The target is a putative ATP-dependent zinc protease domain-containing protein from Bacteroidota.

Target sequence: MKKKKAKIIIGSTDVVDLPELELENIPCKIDTGAYTSALHCTRVRIIEKDDQTYLSFRLYDPKFGIHNKKEYRFKDFKEKRVRSSNGEVDYRYTITTTVVLFDQKIKTAFTLSFREKMKYPILLGKRLLKNHFIVDVSQDDLNLKQKNKK

Starting binder sequence: MSELDRLVARLLRRRFGIRIRRPRRARVRLPRNRILEVYRSGNQVFLDVKEKPPGAKSVEDWNKIFDFDLSVTKDSLEFDGEDSEEALRRALR

A model of the two together, with the target as the first chain:
């Protein structure tokens, strides 16, 4: 008999941890209009070394409290060719990593994206939210408040 | 080669004397056993100055001593964040 797990209430904005990327208390927006979560980054490229292929990227953005200039390398990633509206071929990269929200560890996909004027470095999509959360748009920072009660 | 690639190559040449054919990924020799790596992703242009450590067998093992992030805005290159044109010119010398 399958036990139905109660969903956690999450607001419209919050903070999130991505421990494998050394990110803690990073601002995020809950984006029910997107299926796959997004992670703002720069310097995205493919690196070939020792017969291995890596996706390399940087998360540095002092606006959001990310001060290290480390270039992370992921062996497991997805690459997808996409056509832009002007006919130019672009590449979209997706990694999978662990998110911590409300003391829940959830492994989910993140599309790596760059935007010049981003308000939130992390957007949390329906893939993450499904079966875990109910969104209450009237609230914010529910995870942050829970973390501060410790 | 896209129109954006041609624009970037032209802007790098005009403004910094950097002569490359493919700004998506290019390498240029610099004095004192260094190289400049240039790569582009979307409207962003990245410049890495690397020097060869003793015994390095590939450029991926070279030490990155400076990096610079630029963006293409309309028909101009703009430095991102705290990077400066003077610092780049000094690094290229």
């Amino acid at each position: 008999m399958k036990k139905k797990k109660a969903k956690i209430i999450i607001g419209s904005t919050d903070v999130v941890d991505l421990p494998e990327l050394e990110l803690e208390n990073i601002p995020c927006k809950i984006d029910t209009g997107a299926y796959t979560s997004a992670l703002h980054c720069t310097r995205v490229r493919i690196i070939e070394k020792d017969d291995q292929t890596y996706l390399s990227f940087r998360l540095y953005d002092p606006k959001f409290g990310i001060h290290n200039k480390k270039e992370y390398r992921f062996k497991d990633f997805k690459e997808k060719r996409v056509r832009s509206s002007n006919g130019e071929v672009d590449y979209r990269y997706t990694i999978t990593t662990t998110v911590v929200l409300f003391d829940q560890k959830i492994k989910t996909a993140f599309t790596l994206s760059f935007r010049e004027k981003m308000k939130y470095p992390i957007l949390l999509g329906k893939r993450l939210l499904k079966n875990h959360f109910i969104v209450d748009v009237s609230q914010d920072d529910l995870n942050l408040k829970q973390k501060n009660k410790k | 080669m896209s129109e954006l690639d041609r624009l970037v190559a032209r802007l790098l040449r005009r403004r910094f004397g950097i002569r490359i054919r493919r700004p998506r990924r290019a390498r240029v020799r610099l004095p004192r056993n260094r190289i400049l790596e240039v790569y582009r992703s979307g409207n962003q242009v990245f410049l890495d100055v690397k020097e060869k450590p003793p015994g390095a067998k590939s450029v991926e093992d070279w030490n990155k001593i400076f990096d610079f992030d630029l963006s293409v805005t309309k028909d101009s290159l703009e430095f991102d964040g705290e990077d400066s044109e003077e610092a780049l010119r000094r690094a290229l010398r």

All structures and binding effects described here are computed predictions, and experiments might show something different.

The first step changes binder glutamine 44, which rests against the target's Phe114, to valine. The substitution is predicted to impair binding severely. No reliable bound arrangement emerges, perhaps because the short, branched valine cannot reach as far as glutamine or offer its hydrogen bonds. The starting sequence remains the working design.

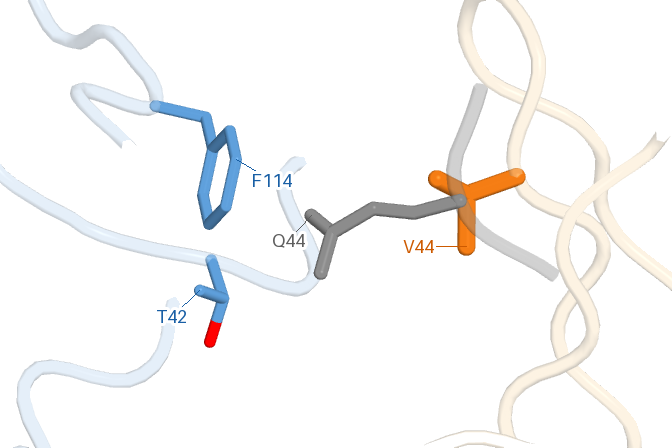
Glutamine 44 to valine beside target Thr42 and Phe114, with the old side chain gray, the new one orange and target residues blue. Throughout, dashed lines are the polar contacts of just the one model drawn; only those that persist from model to model count as bonds in the text.

Alanine 26, in the binder's first strand and without a steady target contact, next becomes glycine. This is predicted to be harmless, though it brings no gain and is not kept. Glycine makes no steady contact either, so the lost methyl group probably contributes little to recognition.

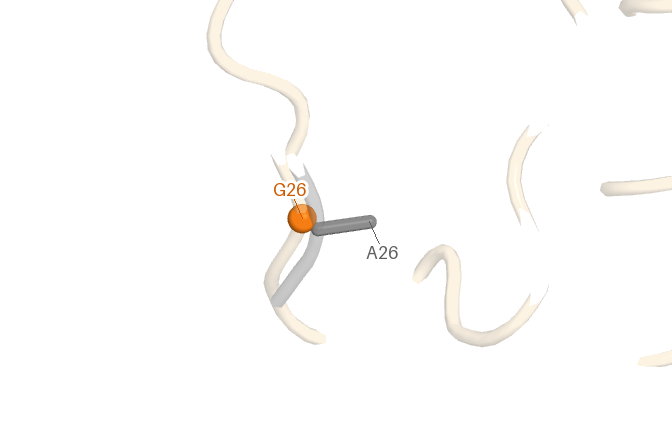
Alanine 26 to glycine, with no target residue near enough to be drawn.

In the fourth strand, aspartate 69 forms a salt bridge with the target's Arg43. Changing it to tryptophan is predicted to be very harmful. The complex can no longer be modelled with confidence, and the likely cause is the exchange of a small, complementary charge for a bulky neutral ring. Asp69 stays.

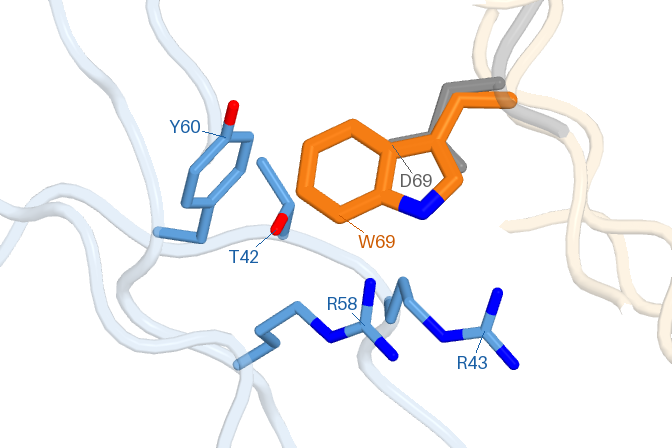
Aspartate 69 to tryptophan, with target Thr42, Arg43, Arg58 and Tyr60.

Tyrosine 39, in the second strand, lies against target Arg43 and Arg45 and hydrogen-bonds to Arg43. The step from tyrosine 39 to arginine is predicted to impair binding greatly and is discarded. The binder finds no dependable placement, plausibly because the new positive charge is repelled by both arginines.

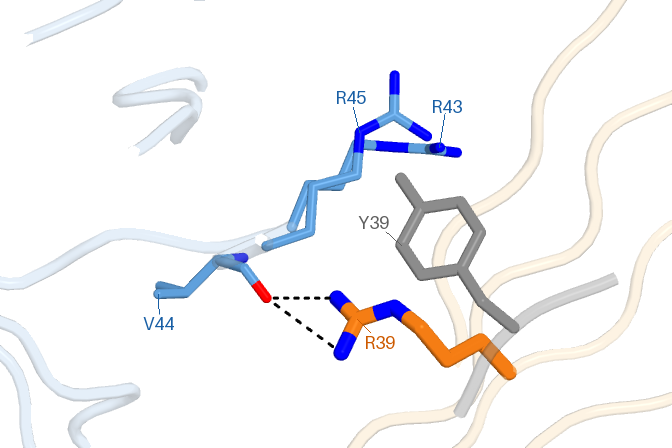
Tyrosine 39 to arginine, with target Arg43, Val44 and Arg45.

The same tyrosine, with the same partners, is then changed to glutamine. This is predicted to be harmful, and the tyrosine is retained. Gln39 still touches target Arg45 but loses Arg43, while the salt bridge from binder Glu37 to Arg45 disappears. A slender polar side chain seems to cover the arginines less well than a ring does.

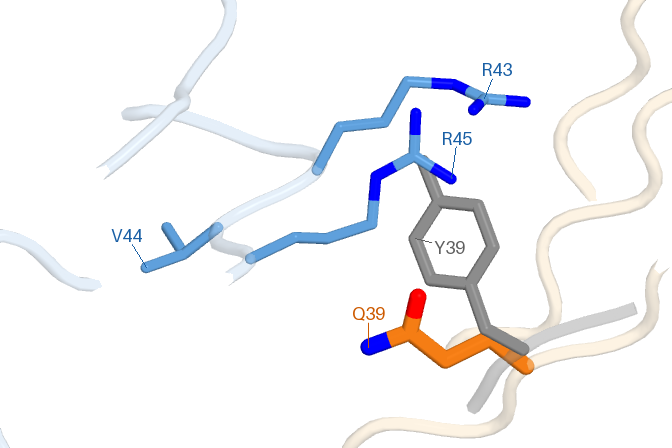
Tyrosine 39 to glutamine, with target Arg43, Val44 and Arg45.

Lysine 64 to phenylalanine alters a fourth-strand residue that pairs with target Glu71 but also sits near the positive Arg43 and Arg58. The substitution is predicted to impair binding, so it is dropped. The ring merely leans on Glu71, which suggests that the salt bridge is worth more than relief from the nearby like charges.

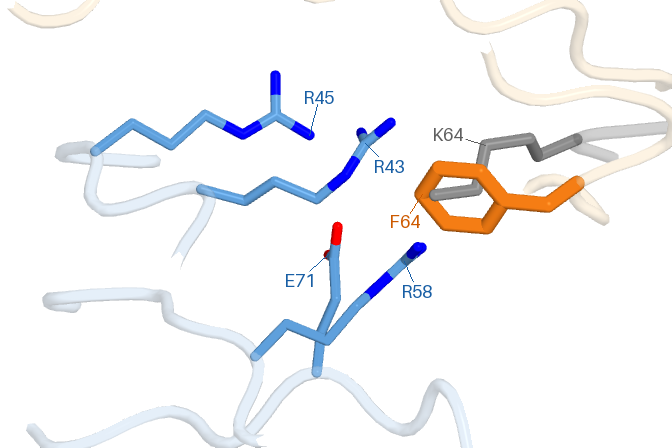
Lysine 64 to phenylalanine, with target Arg43, Arg45, Arg58 and Glu71.

Serine 41, in the second strand, only grazes the target's Val44. Changing it to asparagine is predicted to improve binding, and Asn41 enters the working design. The longer side chain fits against Val44 and hydrogen-bonds to its backbone, apparently closing a gap that serine cannot span.

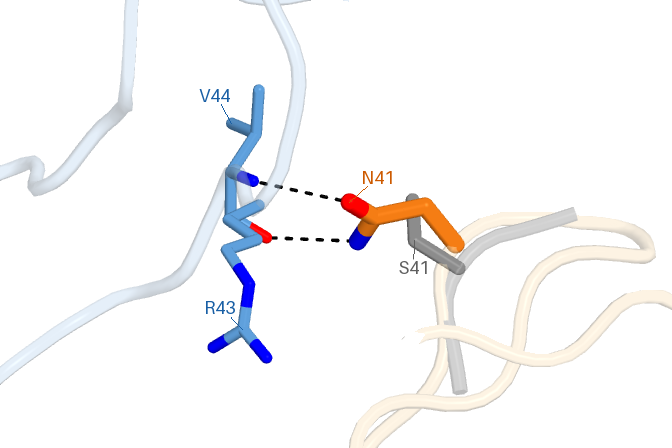
Serine 41 to asparagine, with target Arg43 and Val44.

The next step is tyrosine 39 to leucine, again at the residue that covers target Arg43 and Arg45 and hydrogen-bonds to the former. Predicted binding is essentially unchanged, and Tyr39 stays. Leucine gives up the hydrogen bond but touches both arginines. Taken with the glutamine result, this suggests that nonpolar bulk matters more here than a hydroxyl or an aromatic ring.

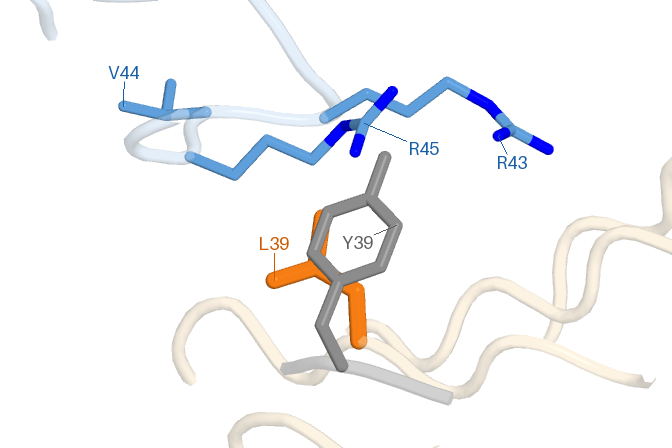
Tyrosine 39 to leucine, with target Arg43, Val44 and Arg45.

Tyrosine 39 to arginine is now tried in the presence of Asn41, with the tyrosine still lying on target Arg43 and Arg45. It is predicted to be severely harmful and is set aside. Once more no credible complex forms, so the added contact at position 41 does not seem to offset the likely repulsion.

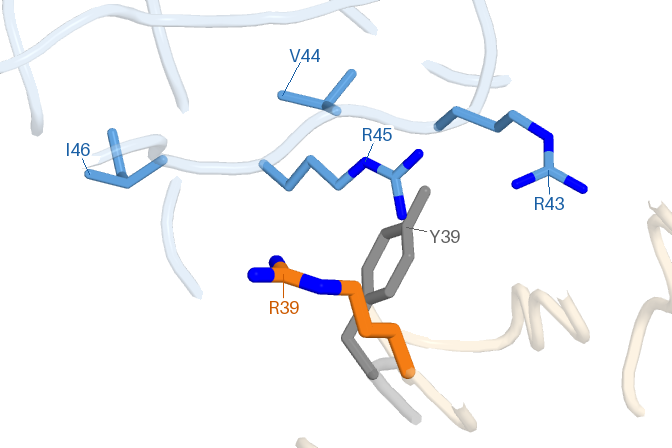
Tyrosine 39 to arginine, with target Arg43, Val44, Arg45 and Ile46.

Aspartate 67, in the fourth strand, presses against target Arg43 and forms salt bridges with it and Arg58, close to the negative Glu71. Lengthening it to glutamate is predicted to be helpful, and Glu67 is carried forward. Its partners are the same, although elsewhere binder Arg24 gains a hydrogen bond to target Tyr93. The contacts do not clearly explain the gain, but the extra methylene may let the carboxylate settle more comfortably.

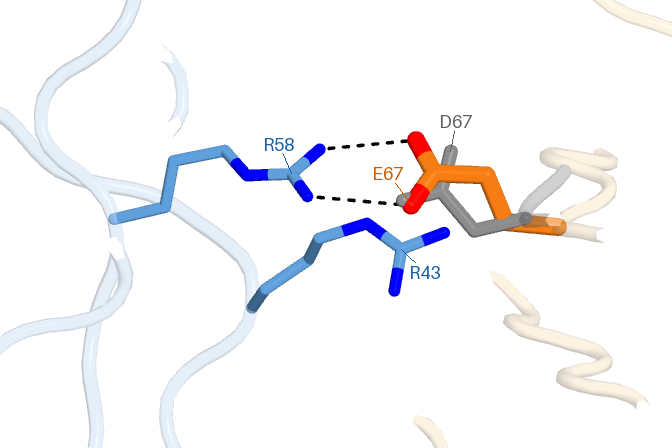
Aspartate 67 to glutamate, with target Arg43 and Arg58.

Arginine 24 to lysine shortens a binder loop residue that rests on target Tyr91 and hydrogen-bonds to Tyr93. The substitution is predicted to make little difference and is not adopted. Lysine holds neither contact, which implies that this part of the interface adds little.

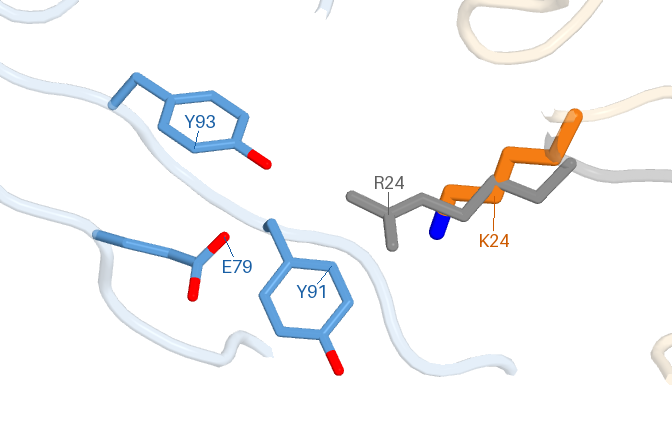
Arginine 24 to lysine, with target Glu79, Tyr91 and Tyr93.

In the binder's first helix, leucine 4 hydrogen-bonds through its backbone to target Glu88. Replacing it with histidine is predicted to be harmless but no better, so the working design keeps leucine. His4 lies against Glu88 without that hydrogen bond, and the contact appears too peripheral for the difference to matter.

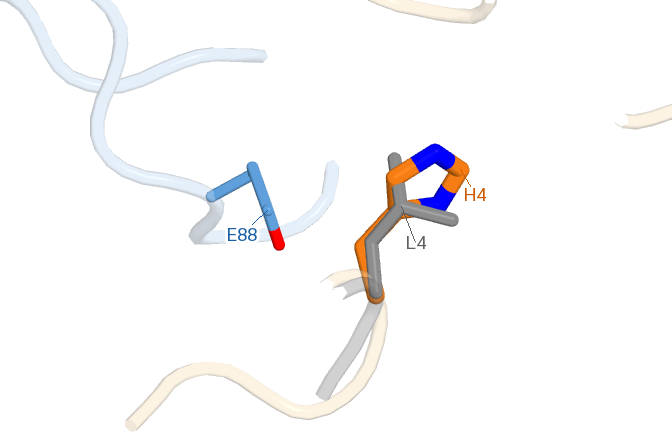
Leucine 4 to histidine, with target Glu88.

Glycine 42, in the loop between the second and third strands, has no lasting contact with the target. The change to glutamate is predicted to improve binding greatly, and it joins the working design. Glu42 nestles against target Ser113 and Phe114 and hydrogen-bonds to the Phe114 backbone. Nearby, binder Gln44 gains contact with target Thr42 and a hydrogen bond to the Arg43 backbone. The new side chain probably anchors the loop and helps seat its neighbors, with no salt bridge of its own.

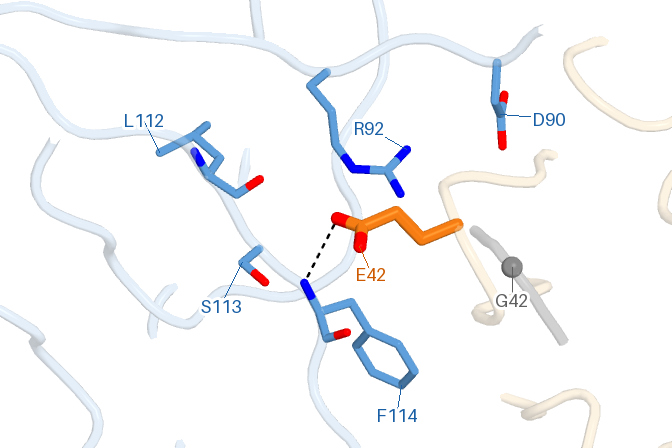
Glycine 42 to glutamate, with target Asp90, Arg92, Leu112, Ser113 and Phe114.

Glutamate 67 now lies against target Arg43 and pairs with Arg58. Returning it to aspartate is predicted to impair binding sharply, so the glutamate stays. Asp67 keeps both contacts but sits close to the like-charged target Glu71, and the hydrogen bonds from binder Arg24 to Tyr93 and binder Tyr39 to Arg45 are lost. Both comparisons at this position favor the longer acid, perhaps because it lets the whole binder sit better.

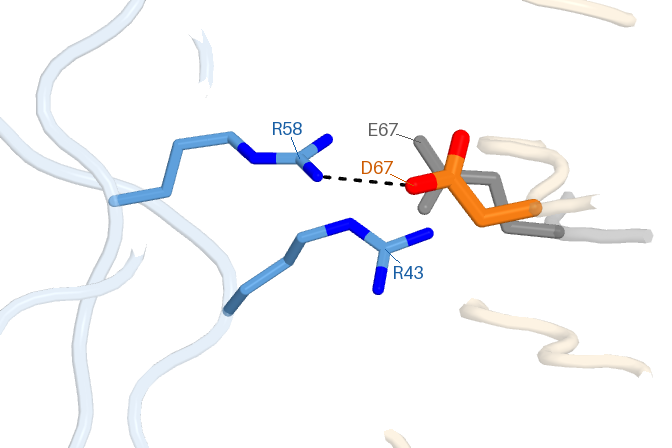
Glutamate 67 to aspartate, with target Arg43 and Arg58.

Glutamate 3 to arginine reverses the charge of a helix residue whose backbone hydrogen-bonds to target Glu88 and whose side chain lies near that same acid. The substitution is predicted to be harmful and is not kept. Arg3 does form a salt bridge with Glu88, but binder Glu42 loses its packing against target Phe114, and binder Gln44 loses target Thr42. An attractive pair at the edge may be shifting the binder away from more valuable contacts.

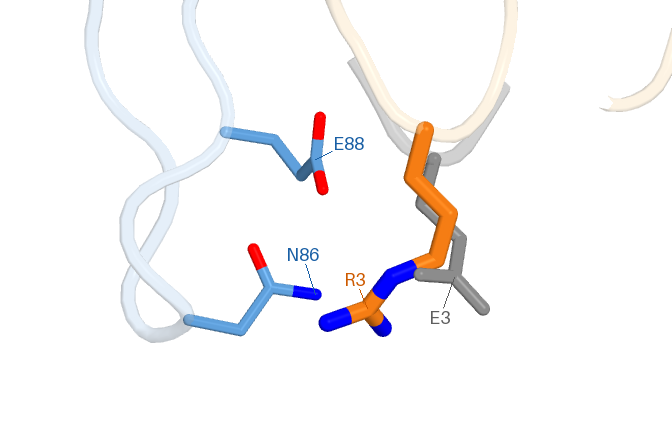
Glutamate 3 to arginine, with target Asn86 and Glu88.

Lysine 64, still paired with target Glu71 near Arg43 and Arg58, is changed to arginine. Binding is predicted to stay about the same, and the lysine remains. Arg64 preserves the salt bridge while also approaching target Arg45. Either positive residue appears to serve here, where neutral phenylalanine does not.

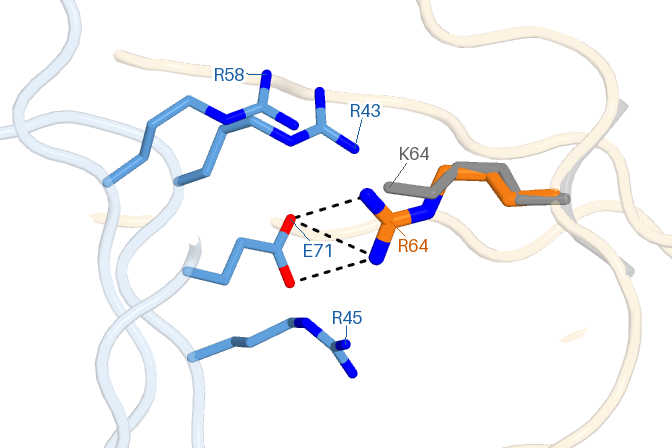
Lysine 64 to arginine, with target Arg43, Arg45, Arg58 and Glu71.

The best design combines serine 41 to asparagine, glycine 42 to glutamate and aspartate 67 to glutamate. It is predicted to bind far better than the starting sequence, with a confidently modelled interface.

Final binder sequence: MSELDRLVARLLRRRFGIRIRRPRRARVRLPRNRILEVYRNENQVFLDVKEKPPGAKSVEDWNKIFEFDLSVTKDSLEFDGEDSEEALRRALR

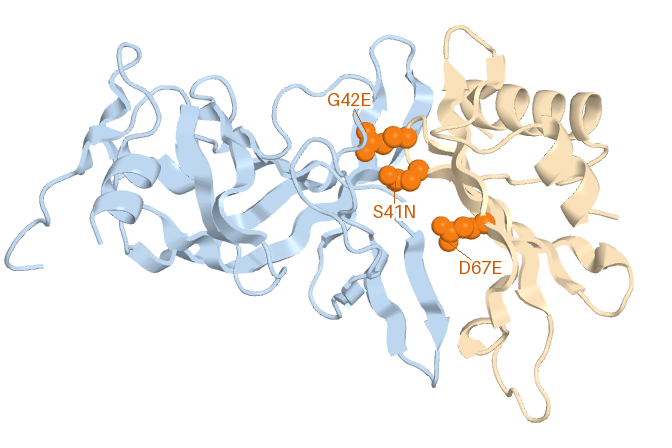
The whole final complex, with the target pale blue, the binder pale orange and side chains that differ from the start shown as orange spheres.

The predictions favor a binder that meets the target's Arg43, Arg45 and Arg58 with acids and nonpolar surface. On the binder, that means glutamate rather than aspartate at 67, aspartate at 69, and tyrosine or leucine at 39. Position 64 does best with lysine or arginine to pair with target Glu71. Along the target's Thr42, Val44, Ser113 and Phe114, the predictions favor polar side chains long enough to reach the surface and its backbone: Asn41, Glu42 and Gln44. Binder positions 4, 24 and 26 tolerate the substitutions tried.

The changes to avoid, by the same predictions, are arginine or glutamine at 39, valine at 44, and aromatic rings in place of the charges at 64 and 69. Arginine at 3 is also disfavored despite its new salt bridge, so an added contact has to be weighed against what shifts elsewhere in the interface.